The target was a GST N-terminal domain-containing protein from Gammaproteobacteria.

Target sequence: MKLYFSKGACSLGVRILINELGLDVEYESVNLRSKTTEKGDNFLDINPKGAVPVLEITPEKRLTENVVILQYLADTHNAASLLPAVVKSLKEEQ

Starting nanobody, numbered sequentially along its chain: QVQLQESGGGLVQTGGSLRLSCKASGRKVRILIAAWSRQAPGKQREFVASIFVRAGFTYYSGSVKGRFTVSRDNAKETVYLQMNDLKPEDSAVYYCAALVRFLDSEGGSTKVYWGRGTQVTVSS

Modelled complex:
């Protein structure tokens, strides 16, 4: 999986959960002003809204929005019954 | 199987302190995320505090922030809730829940467990 993120943006909560679950995720930073990735790609081709975070599960399957990504990770890692506490904790911290 | 066991509840006077413990036992596990909640009679269960063990990130409800501290014991699979400056409004059954990783399975599967609760009573 790959996470598109920006330092200091509302993607910290997803990064915390990824780290807690011990998931092997590639990170690619996005310059939100220029809408370019650290690899030089046009971020608007990845997310037309130009927002982070974006979780790329496969090149053909990308999730946007913090809460959607948090829910996906919780559902796929048997953490769904803690999801209300997890979302509340991580959404508030951003 | 894994059991979460809360302990440290009891009767305390207003302004007092208690320390709750939540210990995972039964199998070799690692606690990844833990959360404390509480329920007073006739009220809905409410979130109290959470800890993300690897990141060291903690979060508190507004009603307990500054008075309660969640922490962990790195040498044991135990999470703590230190409750200071207790008020009658803090009286409730306190529940621990944890996402654990099984260390005795290939691939390190995960599961959520809930404790049975411990009573905290704060007298005037």
């Amino acid at each position: 999986m790959k996470l598109y993120f920006s330092k200091g943006a509302c993607s910290l909560g997803v990064r915390i959960l990824i780290n807690e679950l011990g998931l092997d995720v590639e990170y690619e930073s996005v310059n939100l002003r220029s809408k370019t990735t650290e690899k030089g790609d046009n971020f608007l081709d990845i997310n037309p809204k130009g927002a982070v975070p974006v979780l790329e599960i496969t090149p053909e399957k990308r999730l946007t929005e913090n809460v959607v990504i948090l829910q996906y990770l919780a559902d796929t890692h048997n953490a769904a019954s803690l999801l209300p506490a997890v979302v509340k904790s991580l959404k508030e911290e951003q | 199987q894994v059991q979460l066991q809360e302990s440290g509840g009891g009767l305390v006077q207003t302004g007092g302190s208690l320390r709750l413990s939540c210990k995972a036992s039964g199998r070799k596990v690692r606690i990844l995320i833990a959360a404390w909640s509480r329920q007073a009679p006739g009220k809905q269960r409410e979130f109290v505090a959470s800890i993300f063990v690897r990141a060291g990130f903690t979060y508190y409800s507004g009603s307990v922030k500054g008075r309660f501290t969640v922490s962990r014991d790195n040498a044991k699979e135990t999470v703590y809730l230190q409750m200071n400056d207790l008020k009658p409004e803090d009286s409730a059954v306190y529940y621990c829940a944890a996402l654990v990783r099984f260390l005795d399975s290939e691939g390190g599967s995960t599961k959520v467990y809930w404790g049975r609760g411990t009573q905290v009573t704060v007298s005037s």

All structures and outcomes here were computed, so they are predictions of binding and not measurements.

The first mutant of the binder combined p.Ala55Leu in CDR2 with p.Arg101Pro in CDR3. The backbone of Ala55 had hydrogen-bonded to target Glu20, and Arg101 to the backbone of target Leu21. It ranked far below the starting design, with no reliable placement on the target. Proline cannot donate arginine's hydrogen bond and may have distorted the loop, though the bulkier leucine could also have contributed.

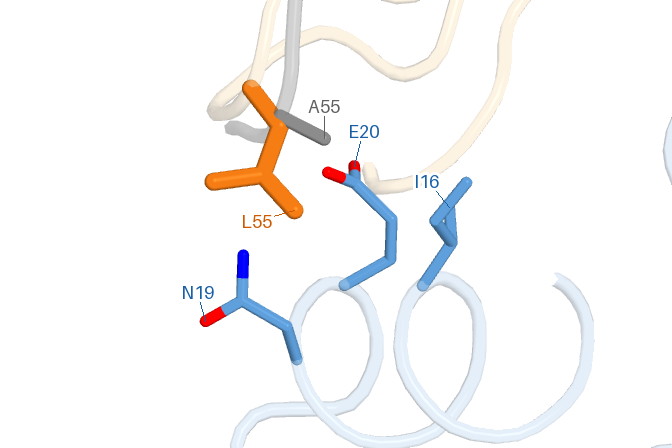
Binder p.Ala55Leu is overlaid on the earlier pose near target Ile16, Asn19 and Glu20, with the old side chain gray, the new one orange and target residues blue. In every panel, a dashed line is a polar contact in that particular model; a bond that most other predictions lack is treated as absent in the text.

Next, p.Leu32Phe altered a CDR1 residue that only grazed target Glu20, while p.Arg101Ser replaced the arginine bonded to target Leu21. The pair ranked worse, and its binding mode was uncertain. Serine can donate a hydrogen bond but was probably too short to reach the same partner.

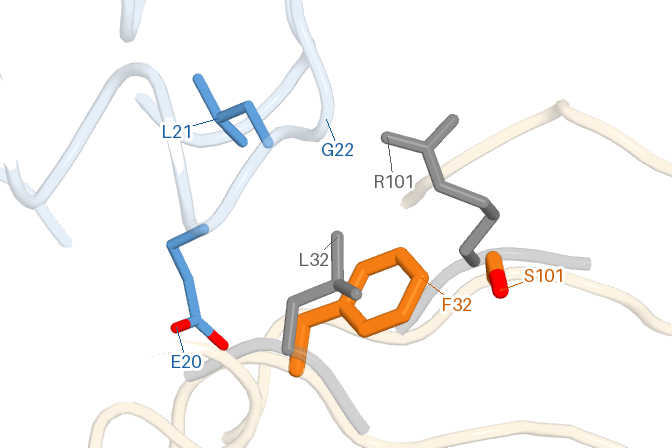
Binder p.Arg101Ser and p.Leu32Phe are shown with target Glu20, Leu21 and Gly22.

In CDR2, Phe52 lay against target Ile16, Glu20, Val86, Ser89 and Leu90. The mutation p.Phe52Val came with p.Arg101Ile, again at the link to target Leu21. Together they were predicted to be severely damaging, and no dependable pose emerged. Valine would cover much less of that largely hydrophobic patch, and isoleucine has no side-chain donor.

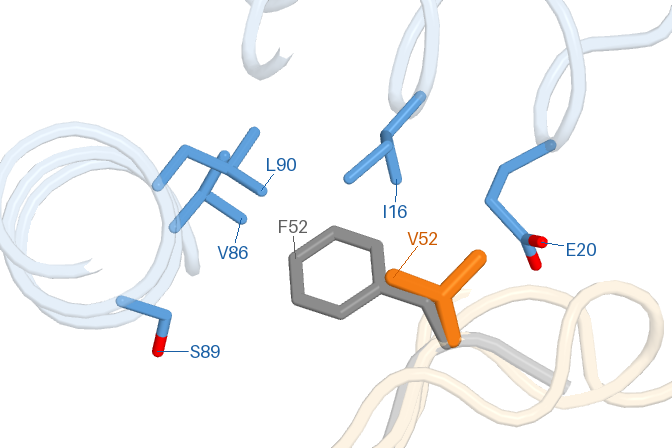
Binder p.Phe52Val is overlaid on the earlier pose among target Ile16, Glu20, Val86, Ser89 and Leu90.

Another mutant joined p.Leu32Lys, at the fringe of target Glu20, to p.Phe57Ile, where a CDR2 ring had rested on target Ile16, Ser89, Leu90 and Glu93. It ranked much lower and could not be docked with confidence. The new charge or the branched isoleucine may have fitted poorly, but their effects could not be separated.

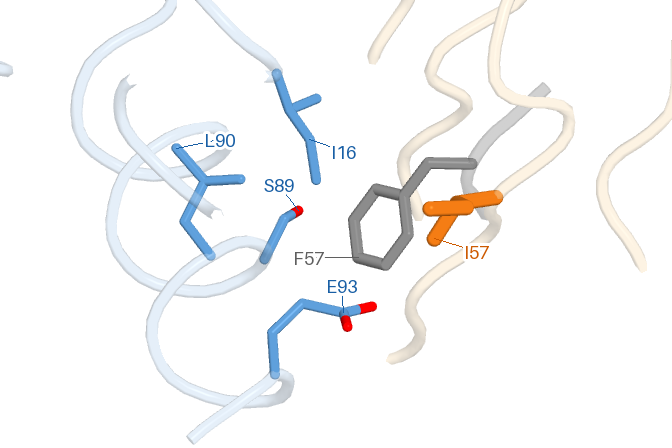
Binder p.Phe57Ile is shown with target Ile16, Ser89, Leu90 and Glu93.

The same marginal leucine changed in p.Leu32His, alongside p.Arg54Tyr. In CDR2, Arg54 had bonded to the backbone of target Asn19, lain against target Glu20 and bonded to it through its own backbone. The mutant ranked worse, leaving its pose unresolved. A rigid ring may have suited this polar site less than a flexible chain did.

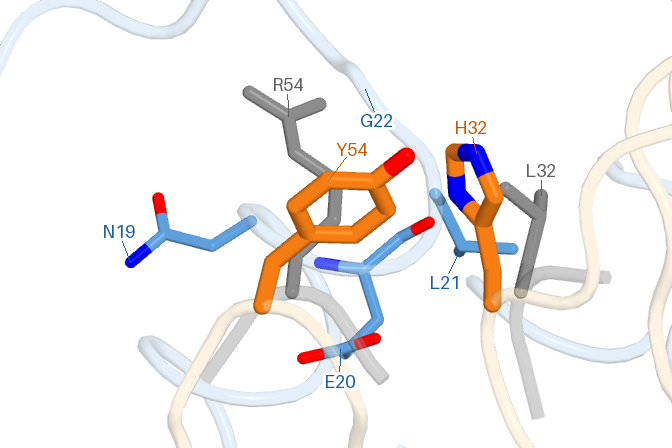
Binder p.Arg54Tyr and p.Leu32His appear beside target Asn19, Glu20, Leu21 and Gly22.

The mutation p.Arg54Asn shortened that arginine beside target Asn19 and Glu20, and p.Leu99Thr changed a CDR3 leucine resting on target Ala79. These were predicted to destabilize the complex greatly, and no trustworthy structure resulted. Both new side chains were shorter, and threonine plausibly gave up hydrophobic cover of the alanine.

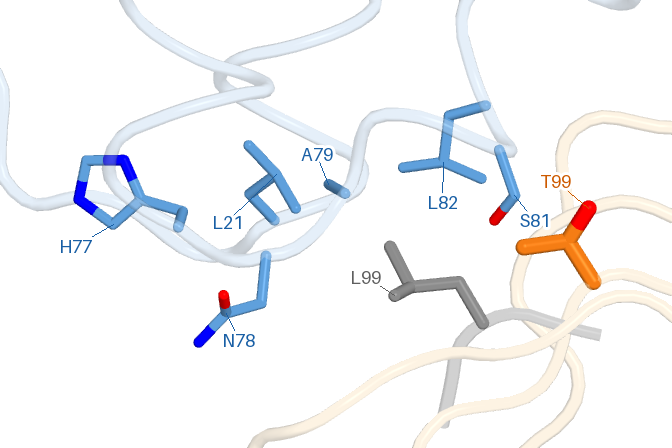
Binder p.Leu99Thr is shown near target Leu21, Ala79 and Leu82.

Further along CDR3 came p.Lys111Asn and p.Val112Thr. Lys111 had only brushed target Asn78, while Val112 had leaned on target Ala79 and Leu82. This mutant ranked better and became the running best. Asn111 remained peripheral, but Thr112 bonded to the backbone of target Asn78 through both its backbone and its side chain. Elsewhere, binder Ile33 met target Glu20, and framework Trp114 gained a hydrogen bond to target Ser81. Threonine keeps valine's shape while adding a hydroxyl, which probably suited the target's loop, although the two mutations were not tested apart.

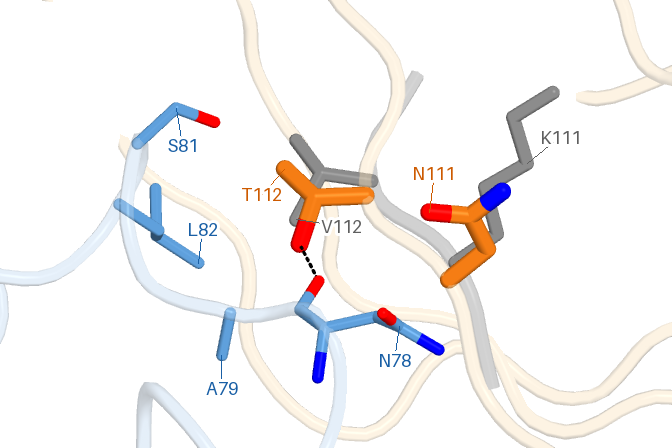
Binder p.Val112Thr and p.Lys111Asn are shown with target Asn78, Ala79, Ser81 and Leu82.

On this background, p.Phe52Leu replaced the ring spanning target Ile16, Val86 and their neighbors, and p.Leu99Tyr replaced the contact with target Ala79. The result ranked far lower, with no credible pose. Leucine may have underfilled the first site, and tyrosine may have crowded the second.

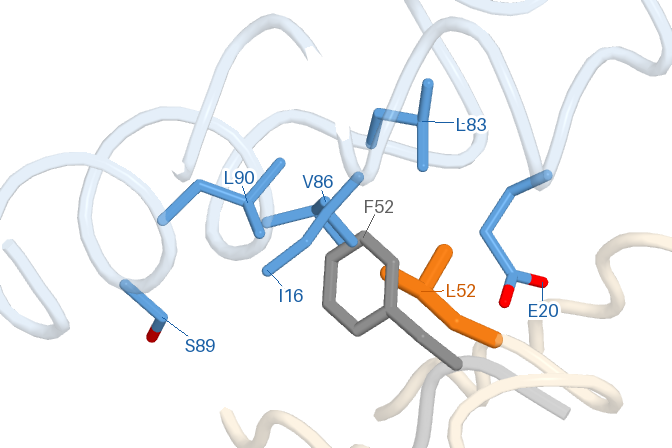
Binder p.Phe52Leu is shown among target Ile16, Glu20, Val86, Ser89 and Leu90.

The pair p.Val53Asn and p.Thr112Glu changed a CDR2 valine whose backbone bonded to target Glu20 and the threonine bonded to target Asn78. A large destabilization was predicted. Asn53 kept the backbone bond, and Glu112 touched target Asn78, Ala79 and Ser81, bonding to Ser81 and the backbone of Leu82. However, the bonds from position 112 to Asn78 vanished, as did the bond from binder Trp114 to target Ser81 and the contact of binder Phe57 with target Leu90. The new bonds perhaps failed to repay those losses and the cost of burying a charge.

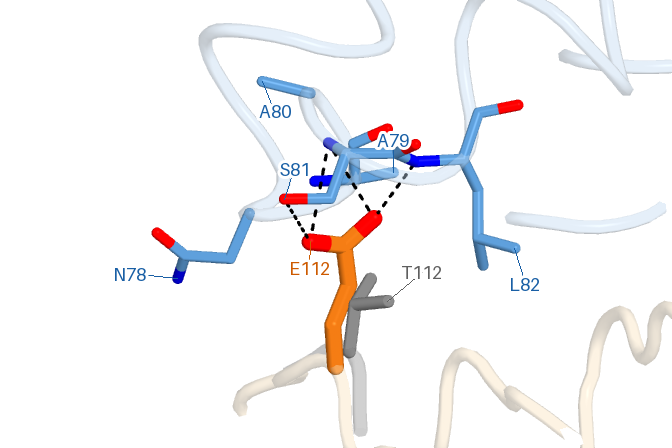
Binder p.Thr112Glu is shown with target Asn78, Ala79, Ser81 and Leu82.

Within CDR2, p.Ala55Thr altered a residue held to target Glu20 by its backbone, and p.Phe57Leu removed a ring then touching target Ser89, Leu90 and Glu93. The mutant ranked below the running best. Thr55 added a side-chain bond to Glu20, Leu57 touched target Ile16 instead, and binder Tyr59 lost target Lys88. The extra hydrogen bond may have gained little, since polar groups must shed water to pair.

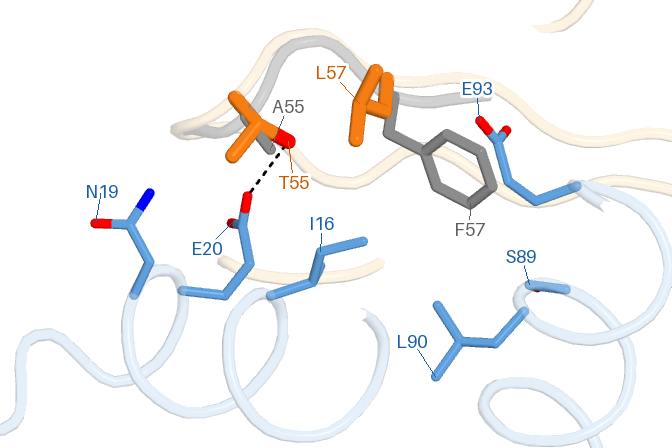
Binder p.Phe57Leu and p.Ala55Thr appear with target Ile16, Glu20, Ser89, Leu90 and Glu93.

Tyr59 of CDR2 had rested against target Lys88, Ser89 and Glu92. The mutation p.Tyr59Ala was paired with p.Thr112Ile, at the anchor to target Asn78. They were predicted to be highly damaging, and the binder's position became unreliable. Losing both an aromatic surface and the anchoring hydroxyl was a likely explanation.

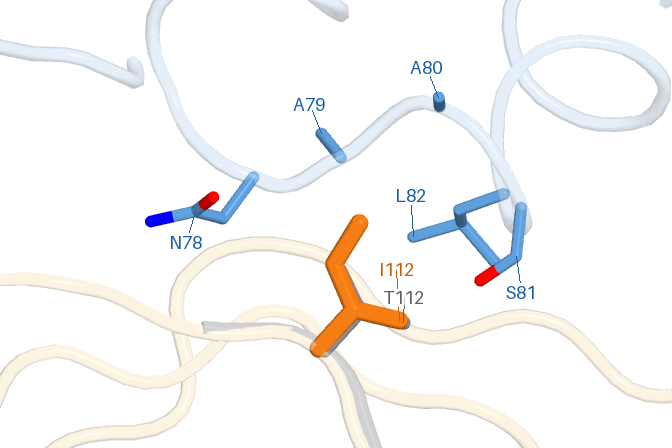
Binder p.Thr112Ile is overlaid on the earlier pose near target Asn78, Ala79, Ser81 and Leu82.

In CDR3, p.Thr110Tyr replaced a residue bonded to the backbone of target His77 and, through its own backbone, to target Asn78; p.Asn111Tyr replaced one that skimmed Asn78. This mutant ranked much worse. Tyr110 kept the Asn78 bond, lay against target Leu21 and His77, and bonded to the backbone of Leu21 instead of His77, while Tyr111 stayed marginal. Binder Phe57 gained target Ile16, but binder Tyr59 lost target Glu92, and binder Thr112 lost its backbone pairing with Asn78. The added bulk may have pulled the loop out of register.

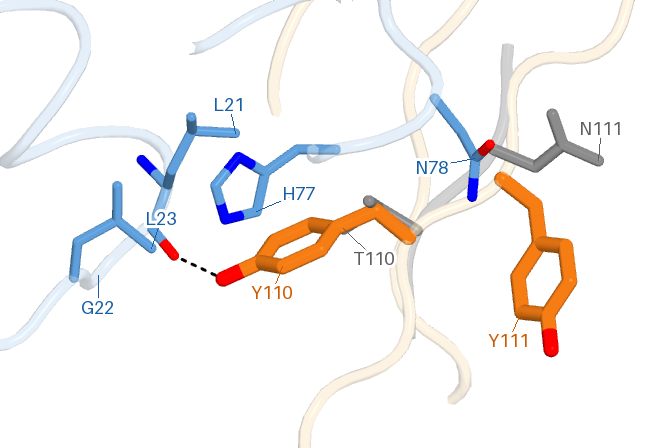
Binder p.Thr110Tyr and p.Asn111Tyr are shown near target Leu21, His77 and Asn78.

The mutations p.Arg54Gln and p.Ala55Val changed neighbors whose backbones both bonded to target Glu20; Arg54 also touched target Asn19 and bonded to its backbone. The pair was predicted to be advantageous and was carried forward as the running best. Both bonds to Glu20 survived. Gln54 gave up Asn19 and lay along Glu20, while Val55 nestled against both. Valine plausibly added close packing without crowding the turn, though glutamine may have shared the credit.

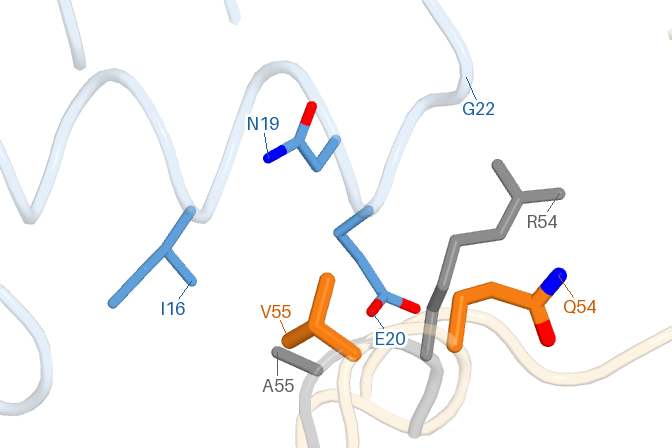
Binder p.Ala55Val and p.Arg54Gln are shown with target Ile16, Asn19, Glu20 and Gly22.

Then p.Val55Tyr enlarged that valine against target Asn19 and Glu20, and p.Leu32Trp enlarged a residue just within reach of target Glu20 and Leu21. The mutant ranked far lower, with no well-defined complex. Either ring could have obstructed the approach of the CDR2 backbone to Glu20.

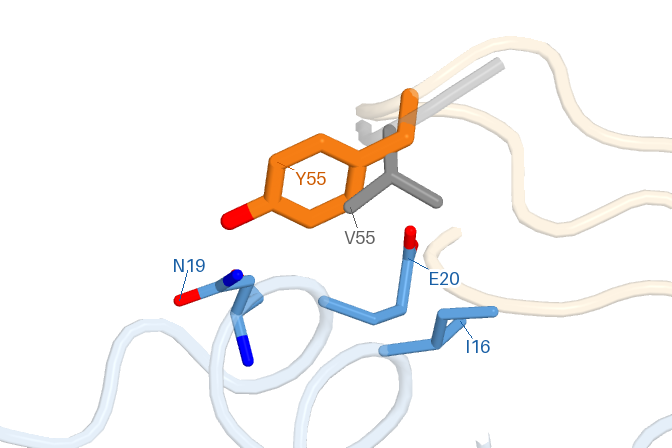
Binder p.Val55Tyr is overlaid on the earlier pose near target Ile16, Asn19 and Glu20.

With p.Leu99Asn and p.Asn111Asp, the changes fell on the contact with target Ala79 and the fringe of target Asn78. They were predicted to destabilize the complex severely, and the pose was again in doubt. Asparagine is near leucine in size, so polarity at a hydrophobic contact was a plausible cause, although the new charge might also have mattered.

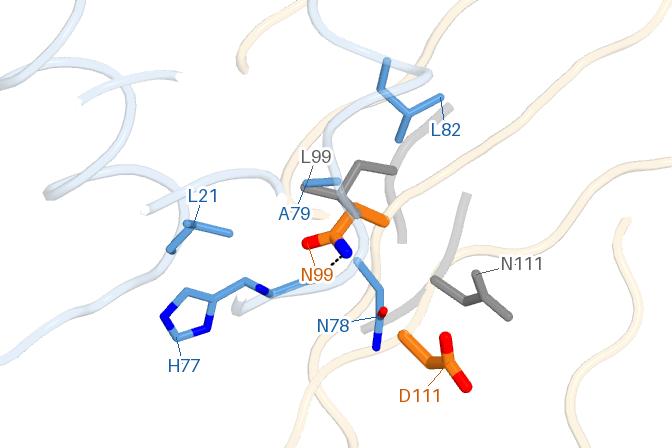
Binder p.Leu99Asn and p.Asn111Asp appear near target Leu21, His77, Asn78, Ala79 and Leu82.

The mutation p.Phe57Leu returned, now with p.Tyr59Phe. Phe57 had touched target Ser89, Leu90 and Glu93, while Tyr59 had touched target Lys88, Ser89 and Glu92 and hydrogen-bonded to Glu92. This mutant ranked higher and took over as the running best. Leu57 met target Ile16, and Phe59 retained only Ser89. Binder Ile33 gained target Leu82, which binder Thr112 lost. The sparser contacts did not readily explain the gain. Leu57 had earlier appeared in a lower-ranking mutant, so either its effect depended on its neighbors or the accompanying mutations decided the outcomes.

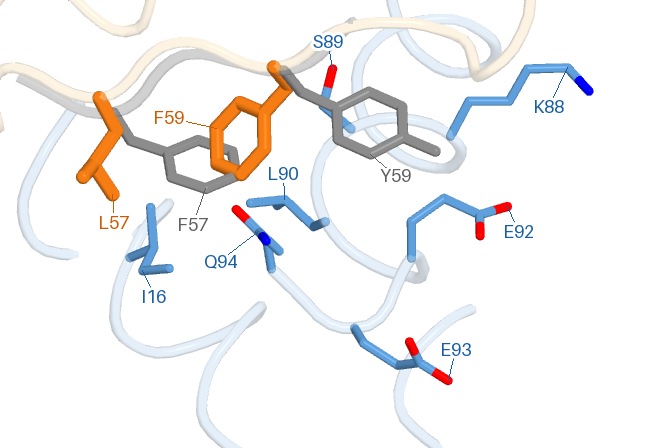
Binder p.Tyr59Phe and p.Phe57Leu are shown with target Ile16, Lys88, Ser89, Leu90, Glu92 and Glu93.

Another mutant combined p.Val53Pro, at a backbone bond to target Glu20, with p.Leu99Trp, at the contact with target Ala79. It ranked far worse, and the pose shifted. Trp99 spread over target Leu17, Leu21, Ala74, His77 and Ala79, and binder Leu32 reached Glu20. But Pro53 held no stable contact, binder Ile33 and Phe52 lost Glu20, and Phe52 also lost target Val86. Proline has no backbone NH to donate, and the large indole may have levered the binder away from its other contacts.

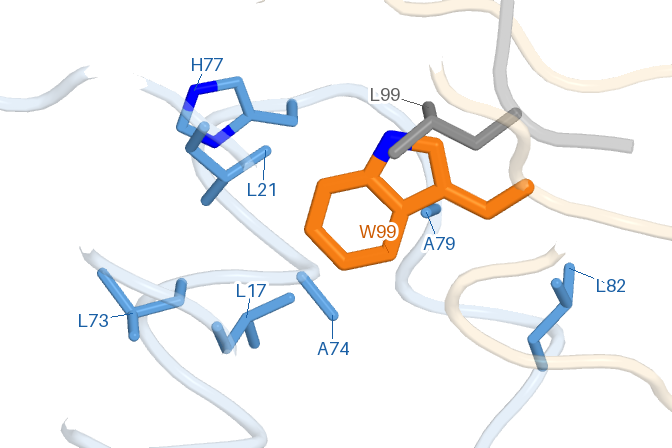
Binder p.Leu99Trp is shown among target Leu17, Leu21, Ala74, His77 and Ala79.

The mutation p.Phe52Ile changed the ring between target Ile16, Glu20, Val86, Ser89 and Leu90, while p.Leu57Arg changed the leucine on target Ile16. Heavy damage was predicted, and no convincing pose was found. Like valine and leucine, isoleucine probably could not replace the broad ring, and arginine brought charge to a hydrophobic contact.

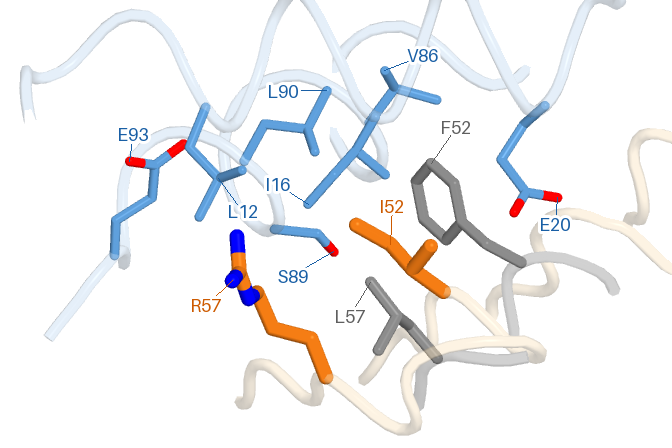
Binder p.Phe52Ile and p.Leu57Arg appear near target Ile16, Glu20, Val86, Ser89 and Leu90.

Two original residues were restored by p.Gln54Arg and p.Phe59Tyr. Gln54 had lain along target Glu20 with a backbone bond to it, and Phe59 had rested on target Ser89. The mutant ranked worse. Arg54 made the same contacts as glutamine, and Tyr59 added target Glu93, so the contacts offered no clear reason. The comparison did suggest that at least one of Gln54 and Phe59 was useful in this setting.

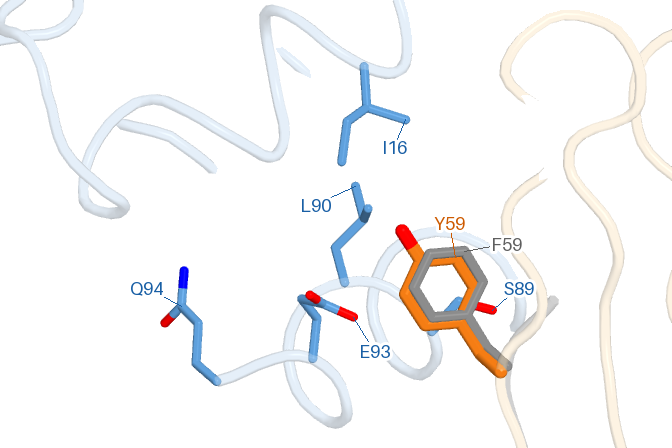
Binder p.Phe59Tyr is shown with target Ile16, Ser89, Leu90, Glu93 and Gln94.

The best design overall carried p.Arg54Gln, p.Ala55Val, p.Phe57Leu, p.Tyr59Phe, p.Lys111Asn and p.Val112Thr. It ranked far above the start, and its interface was predicted with confidence.

Final sequence: QVQLQESGGGLVQTGGSLRLSCKASGRKVRILIAAWSRQAPGKQREFVASIFVQVGLTFYSGSVKGRFTVSRDNAKETVYLQMNDLKPEDSAVYYCAALVRFLDSEGGSTNTYWGRGTQVTVSS

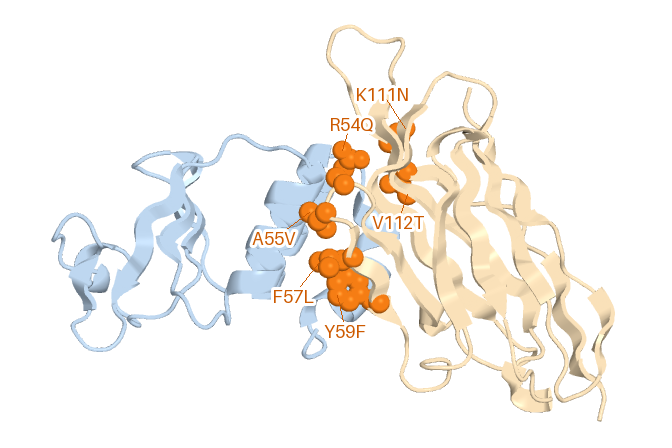
The whole final complex is shown with the target pale blue, the binder pale orange and the side chains that differ from the start as orange spheres.

Because mutations always came in pairs, the preferences at single positions remained inferences. On the target's helices, the predictions favored an aromatic Phe52 over the patch around target Ile16, Val86 and Leu90, with the backbone of binder residues 53 to 55 bonded to target Glu20. Around that core they favored a flexible, neutral Gln54, a compact hydrophobic Val55, and Leu57 together with Phe59. The binder also kept Ile33 against target Glu20 and Leu82, framework Phe47 against target Ala85 and Lys88, and Ser50 bonded to target Ser89.

In CDR3, the predictions favored a medium-sized hydrophobic Leu99 on target Ala79 and the long donor Arg101 reaching the backbone of target Leu21. Small hydroxyl-bearing threonines at 110 and 112 gripped target His77 and Asn78, supported by framework Trp114 on target Ser81. They disfavored mutants with aliphatic residues at 52, proline at 53, large side chains at 55 or 110, polar or aromatic residues at 99, glutamate or isoleucine at 112, or any tested replacement of Leu32 or Arg101. Extra contacts were not favored when they came at the expense of the backbone hydrogen bonds to target Glu20 and Asn78.